Student: What surface of the target does this binder cover? The target is a bacterial protein annotated as a putative zinc ribbon domain-containing protein: MATQQAPVCEACGMPMQTAEEHGGGDVSNPRCKYCTNPDGSFRTYDEVFEGLVQALVAGMVPGFGKLSREEAEQRAHYIDSLPAWAGRGS

The starting design is an 88-residue minibinder: QSVKELKELLKKEIQEYFKNGIEYVDEQDSKEAEETKKALEDLEREAMQLFDEVDDDEDAKQKLRQIKQDAYRRGFNAFFAFIMQQLS

The predicted pose of the binder on its target:
């Protein structure tokens, strides 16, 4: 069975199904609109990590229930293998 | 599982998902939080309407699962936008 993979944000891993979901509305931007600042610069690792921790604690990341802060900090490390961050801490 | 049972299960999952986000932003005192709350409420209402519009035909279960996936994606986008704005 062949399936087409939607591109995922290289910083947070969430699928980008429309051009608008890419930073700046630009499908060539490998990061989503929430991991790209309005001026086109990229959000830092610490900003993306903390944002995901807060979303996990709130129970707003699909596929996860509400997590304790400690659990959320463990799970948010899933981004460490994504292309935006892989070179910083190997 | 029947179409009816799946619809009821997915509606409950989506209600709980949006309730979590609404409760989180309801604890904040800002215009951005109020705007985000309204966006989440509208997305939940839209998803519930879409679930109710699915007829019990041969594609019903696939349609129901797609409605859930779209609701989760849109809800996450609205919520994460709020969080990332607070961190700027």

Tutor: It covers a largely nonpolar patch formed by the target's helix around G51 to A58 and loops bearing M14, Y34, M60 and P62, bordered by charged E21 and R43. Binder helix 3 lies across it, with helix 1 alongside. Every structure and binding outcome here is a computer prediction, not a measurement. Each design is compared with the baseline, the best one so far.

Student: Take R73→G with F76→S. Binder R73 forms a salt bridge with target E21 and touches Q17, while F76 rests on target M14, V61 and P62.

Tutor: The pair is computed to be strongly unfavorable. G73 makes no lasting contact, and S76 only hydrogen-bonds to the target's M60 backbone, probably poor compensation for a lost charge pair and ring.

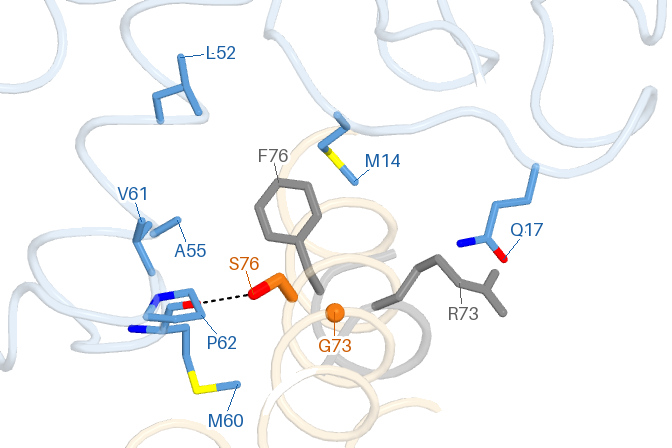
R73→G and F76→S near target M14, Q17, M60, V61 and P62, with old side chains gray, new ones orange and target residues blue. The close-ups each come from a single predicted structure, whose polar contacts are dashed; the discussion ignores those that don't recur across predictions.

Student: What about N77→M with A81→G? N77 hydrogen-bonds to target E21 and, through backbone, to Y34. Both binder residues lean on Y34.

Tutor: Together they are computed to be favorable, and both enter the baseline. M77 lies against target E21, C32 and Y34, G81 just grazes Y34, and binder F80 reaches target C35. Nonpolar packing may outweigh the lost hydrogen bonds, though neither change can be credited alone.

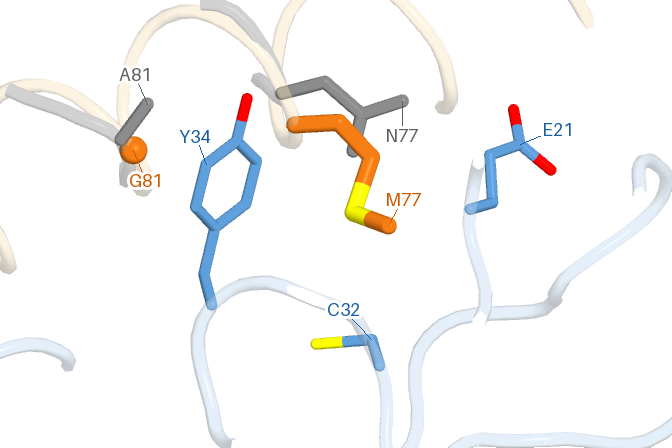
N77→M and A81→G beside target E21, C32 and Y34.

Student: And Y24→P with R73→K? Y24 sits on target A58, and R73 meets target P15 and Q17 while pairing with E21.

Tutor: This is computed to be very unfavorable. No reliable binding arrangement emerges, so there are no contacts to interpret. Proline could disrupt helix 1, and lysine keeps arginine's charge without its reach.

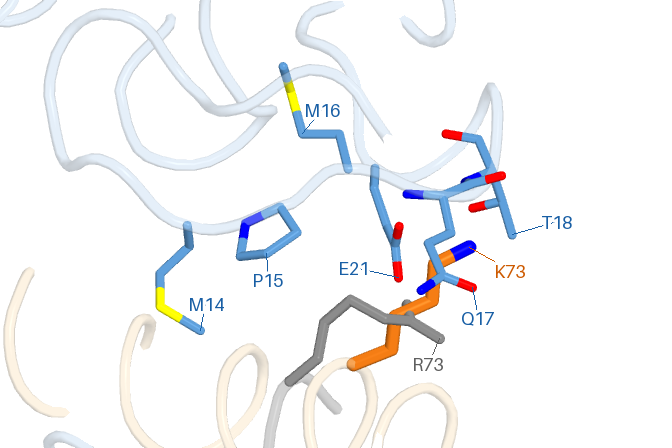
R73→K near target P15, Q17 and E21, with the variant laid onto the earlier design's pose.

Student: Suppose we try Y17→A and E23→R. Binder Y17 covers target M60 and P62 and hydrogen-bonds to the M60 backbone. E23 has a salt bridge to target K66.

Tutor: That design is computed to be unfavorable by a wide margin. A17 only brushes target G59 and M60, and R23 puts positive charge near K66. Lost packing and repulsion could both contribute.

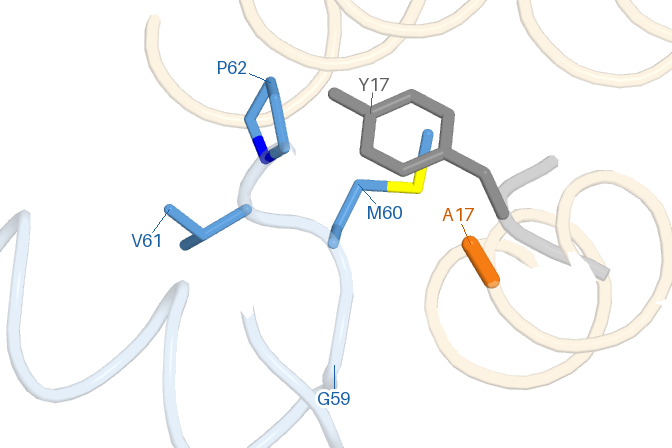
Y17→A beside target G59, M60, V61 and P62.

Student: How do L40→I and L87→V fare? L40 scarcely reaches target M60, and L87 rests on target E50.

Tutor: They are computed to be about neutral, so the baseline stays. I40 has no persistent contact, while V87 meets target E47 and makes a backbone hydrogen bond with R43. These peripheral positions seem to tolerate similar side chains.

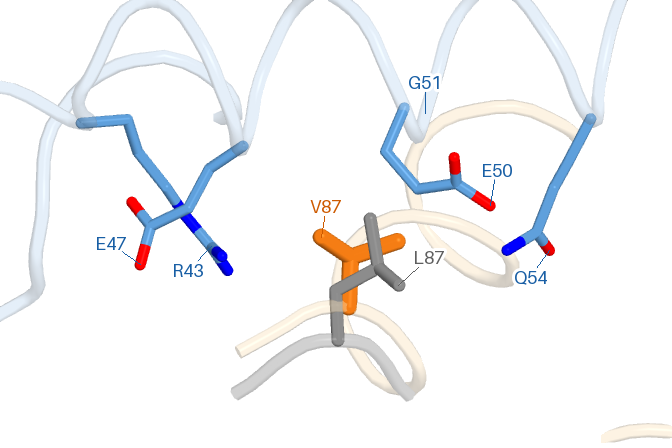
L87→V among target R43, E47 and E50.

Student: What if L87→V, at target E50, comes with Y17→I, replacing the tyrosine on target M60 and P62?

Tutor: The combination is computed to be unfavorable. V87 touches target E47 and E50, while I17 keeps M60 but loses P62 and the hydrogen bond. Since V87 was tolerated before, suspicion falls on position 17.

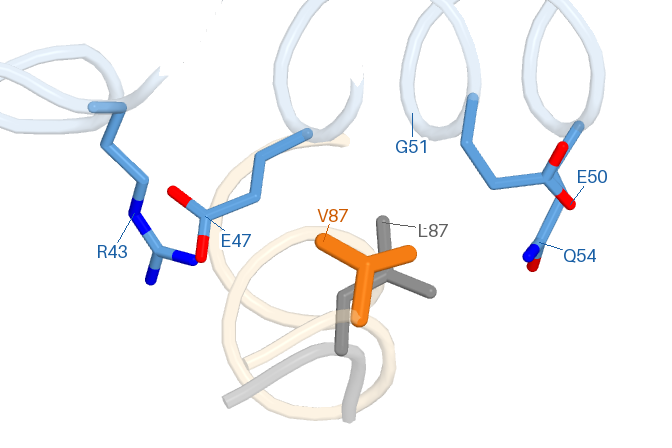
L87→V near target E47, E50 and Q54.

Student: And Y17→S with L87→R, starting from those same tyrosine and leucine contacts?

Tutor: Here the result is computed to be sharply unfavorable. S17 touches target P62 but leaves M60, and R87 lies against target E50 without a salt bridge. Serine is probably too small to replace the ring.

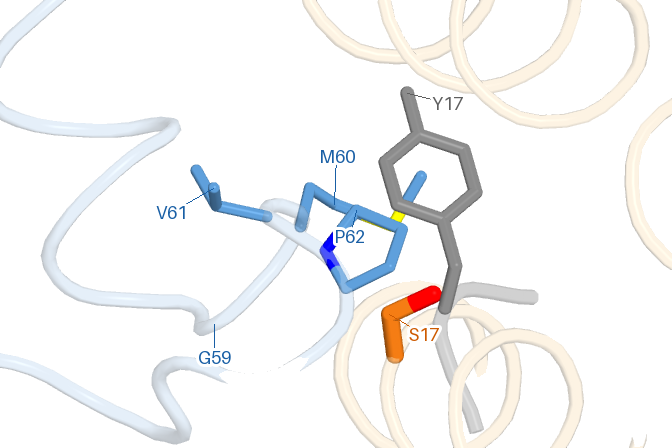
Y17→S beside target M60, V61 and P62.

Student: Consider Y17→S with Y72→W. Both tyrosines touch target P62, and Y17 also holds M60.

Tutor: It is computed to be unfavorable. S17 hydrogen-bonds to the target backbone at G59 and M60, W72 does so at M60, and both touch P62. Binder F76 slips off P62, however. Extra hydrogen bonds apparently cannot replace the original ring packing.

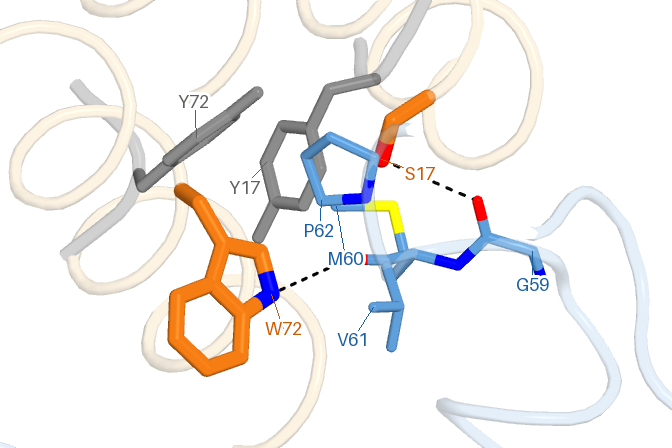
Y17→S and Y72→W around target G59, M60 and P62.

Student: What happens with F76→H and L87→R? F76 nestles among target M14, L52, V61 and P62, and L87 is on target E50.

Tutor: These changes are computed to be heavily unfavorable. H76 loses target L52 but keeps the rest and hydrogen-bonds to the M60 backbone, while R87 stays on E50. A polar ring may suit this greasy pocket poorly, though R87 could share the blame.

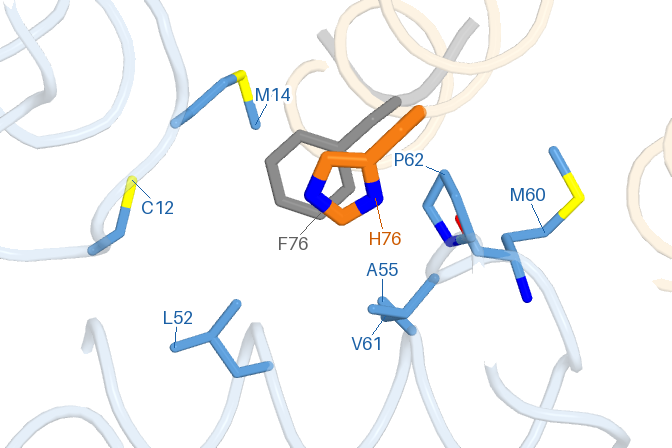
F76→H amid target M14, L52, M60, V61 and P62.

Student: Now take F76→E, in that pocket, with F80→A. F80 lies against target Y34, C35, G51 and L52.

Tutor: Replacing both rings is computed to be highly unfavorable. E76 retains only target M14 and P62, and A80 only Y34. This likely places a charge in nonpolar surroundings and leaves a cavity nearby.

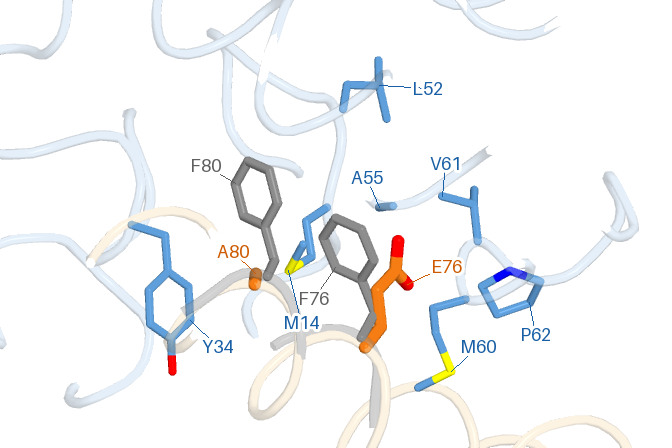
F76→E and F80→A with target M14, Y34, L52 and P62.

Student: How about Y17→M with L43→I? Y17 spans target M60 and P62, whereas binder L43 has no regular contact with the target.

Tutor: The outcome is computed to be unfavorable. M17 touches only target M60, and I43 stays out of contact. Nonpolar bulk alone seems insufficient at 17, although an effect of I43 on the binder's fold remains possible.

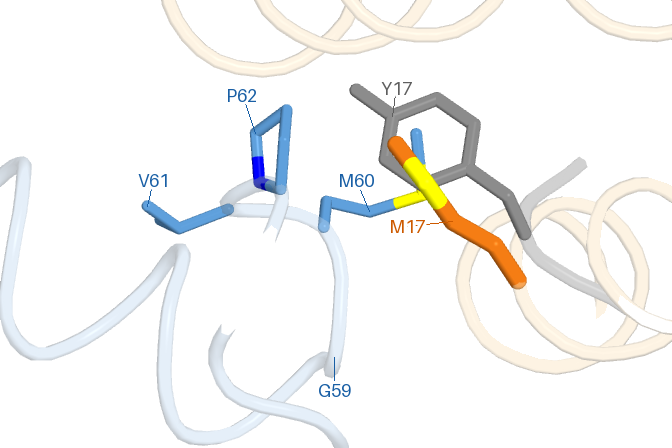
Y17→M next to target M60 and P62.

Student: And Y17→I, at that same loop, with N20→D? N20 rests against target K66.

Tutor: That pairing is computed to be markedly unfavorable. I17 again keeps only target M60, and D20 touches K66 without forming a salt bridge. The setback exceeds that of the earlier I17 design, so D20 may add a cost the contacts don't explain.

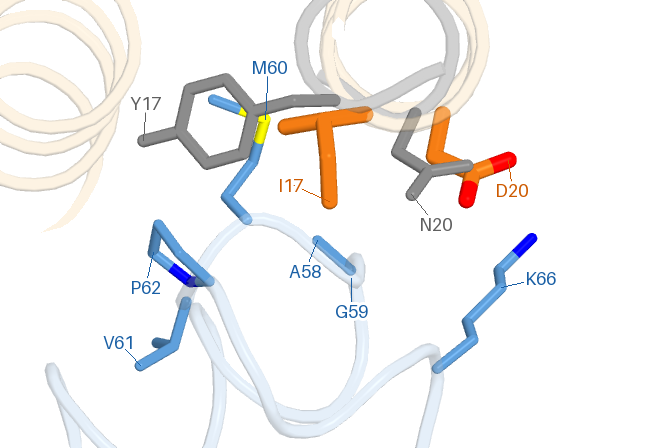
Y17→I and N20→D near target M60, P62 and K66.

Student: What of G81→V with Q85→E? G81 is in faint contact with target Y34, as Q85 is with target R43.

Tutor: They are computed to be very unfavorable. V81 presses on target Y34 and E85 makes no stable contact. Binder M77 and F80 lose target C32 and C35, so valine may wedge the helix away, but those losses also occurred in the neutral design, leaving the cause uncertain.

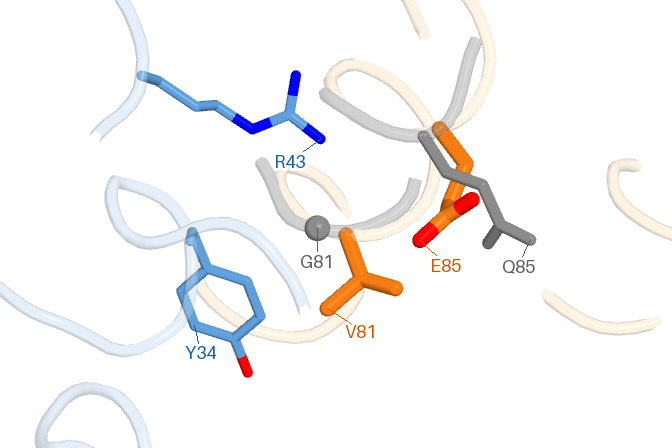
G81→V and Q85→E beside target Y34 and R43.

Student: Take E34→R with F79→I. Binder E34 has no consistent target contact, and F79 lies on target A55, A58 and M60.

Tutor: This design is computed to be favorable, and both changes join the baseline. R34 stays clear of the target, and I79 touches only M60. Elsewhere, binder F76 reaches target C12, R73 packs against E21, and Y24 regains a hydrogen bond to Q54. A smaller residue at 79 may let the helix settle, though R34's contribution cannot be separated.

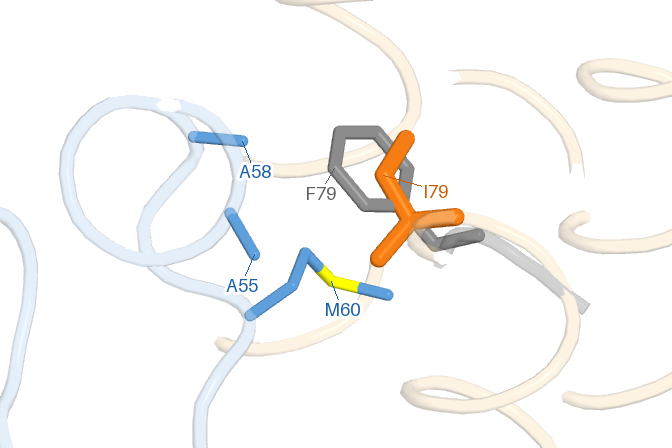
F79→I facing target A55, A58 and M60.

Student: And R73→H with F80→V? R73 lies along target P15, Q17 and its salt-bridge partner E21, while F80 touches target Y34, C35, G51 and L52.

Tutor: The two are computed to be unfavorable. H73 meets target M14, Q17 and E21, with a hydrogen bond replacing the salt bridge, and V80 keeps only Y34. Both side chains may be too short.

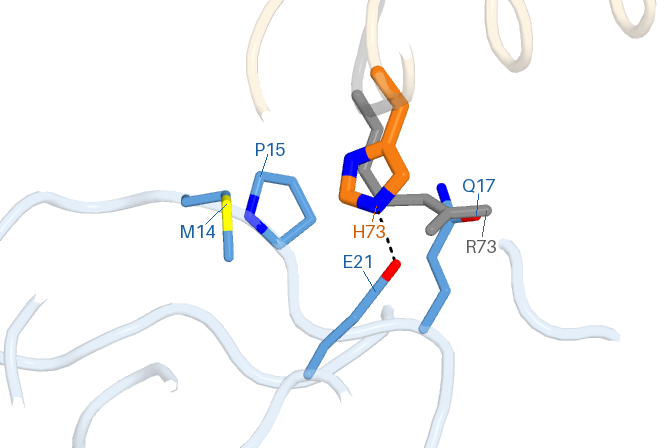
R73→H near target M14, P15, Q17 and E21.

Student: What about E23→P with F76→I? E23 now hardly contacts target K66, and F76 sits among target C12, M14, L52, V61 and P62.

Tutor: Their effect is computed to be severely unfavorable. P23 touches target M60, while I76 leaves the pocket and merely skims A55 and L56. The pocket may need a flat ring, and proline may also distort helix 1.

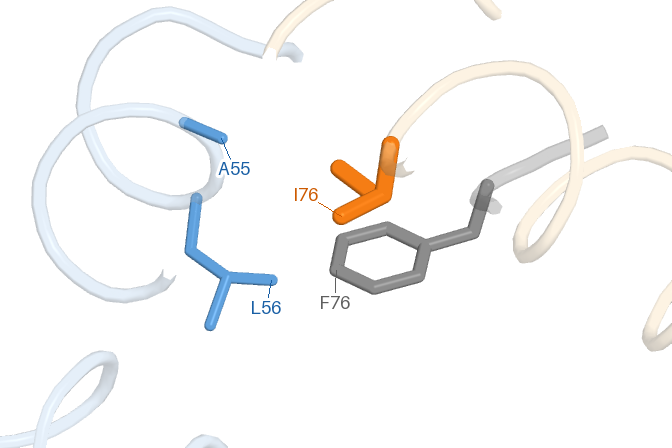
F76→I near target A55 and L56, with the old binder laid onto the new pose.

Student: Suppose F80→M comes with M84→Q. F80 bridges target Y34, C35, G51 and L52. M84 contacts target Y34, R43, E47 and V48, with a backbone hydrogen bond to R43.

Tutor: That is computed to be strongly unfavorable. M80 retains target Y34 and G51, and Q84 retains Y34 and R43 without the hydrogen bond. Neither reaches L52 or V48, suggesting poorer filling of the nonpolar surface.

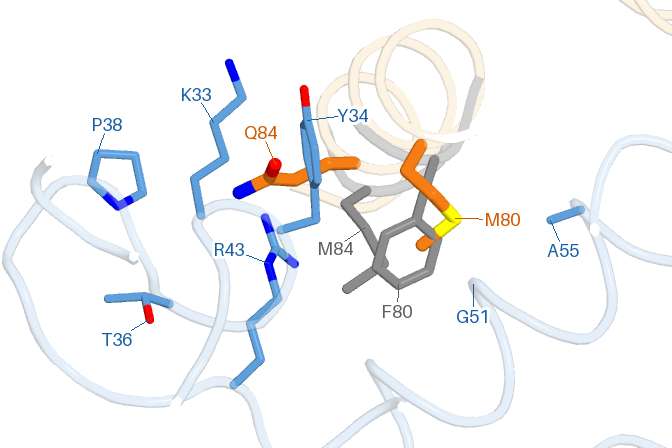
F80→M and M84→Q with target Y34, R43 and G51.

Student: And G75→K with S88→D? G75 only grazes target M60, and S88 does the same with target R43.

Tutor: The design is computed to be far less favorable than the baseline. D88 gains a salt bridge with target R43, while K75 still hardly meets M60. Binder Y17 loses its packing on M60 and Y24 its bond to target Q54, so lysine may disturb the neighboring helix 1.

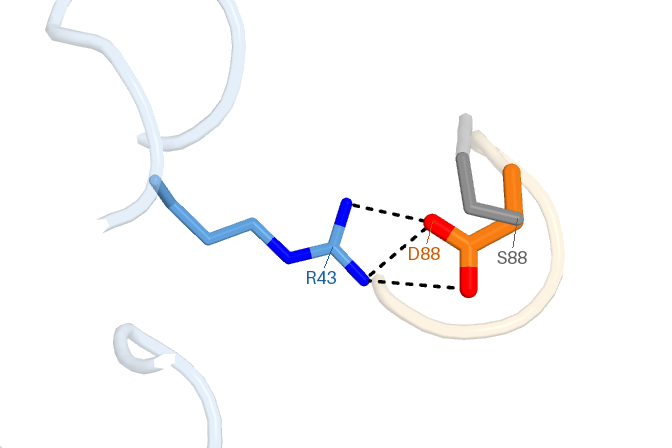
S88→D beside target R43.

Student: Which design is best overall?

Tutor: The one carrying E34→R, N77→M, F79→I and A81→G. It is predicted to bind better than the start, with a confidently modelled interface: QSVKELKELLKKEIQEYFKNGIEYVDEQDSKEARETKKALEDLEREAMQLFDEVDDDEDAKQKLRQIKQDAYRRGFMAIFGFIMQQLS

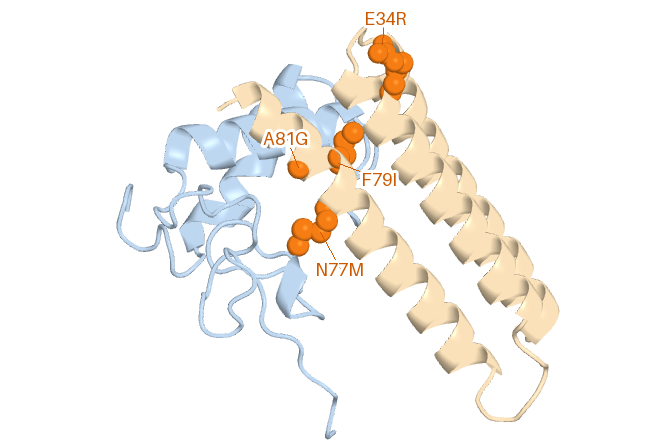
The whole final complex, with the target pale blue, the binder pale orange and side chains that differ from the start as orange spheres.

Student: So what does this target want from a binder?

Tutor: The predictions favor a nonpolar face on helix 3: phenylalanine at 76 in the pocket around target M14, L52 and V61, phenylalanine at 80 between target Y34 and L52, and methionine at 84 reaching target V48. Around that core, they favor tyrosine at 17 across target M60 and P62, and arginine at 73 paired with target E21. Methionine at 77 with glycine at 81 does well, as does isoleucine at 79 with arginine at 34, while 87 tolerates leucine or valine.

Because changes came in pairs, individual roles are inferred. Still, the predictions argue against replacing the rings at 17, 76 and 80, putting proline in helix 1, or adding bulk at 75 or 81. New hydrogen bonds or an edge salt bridge do not make up for lost packing in these models.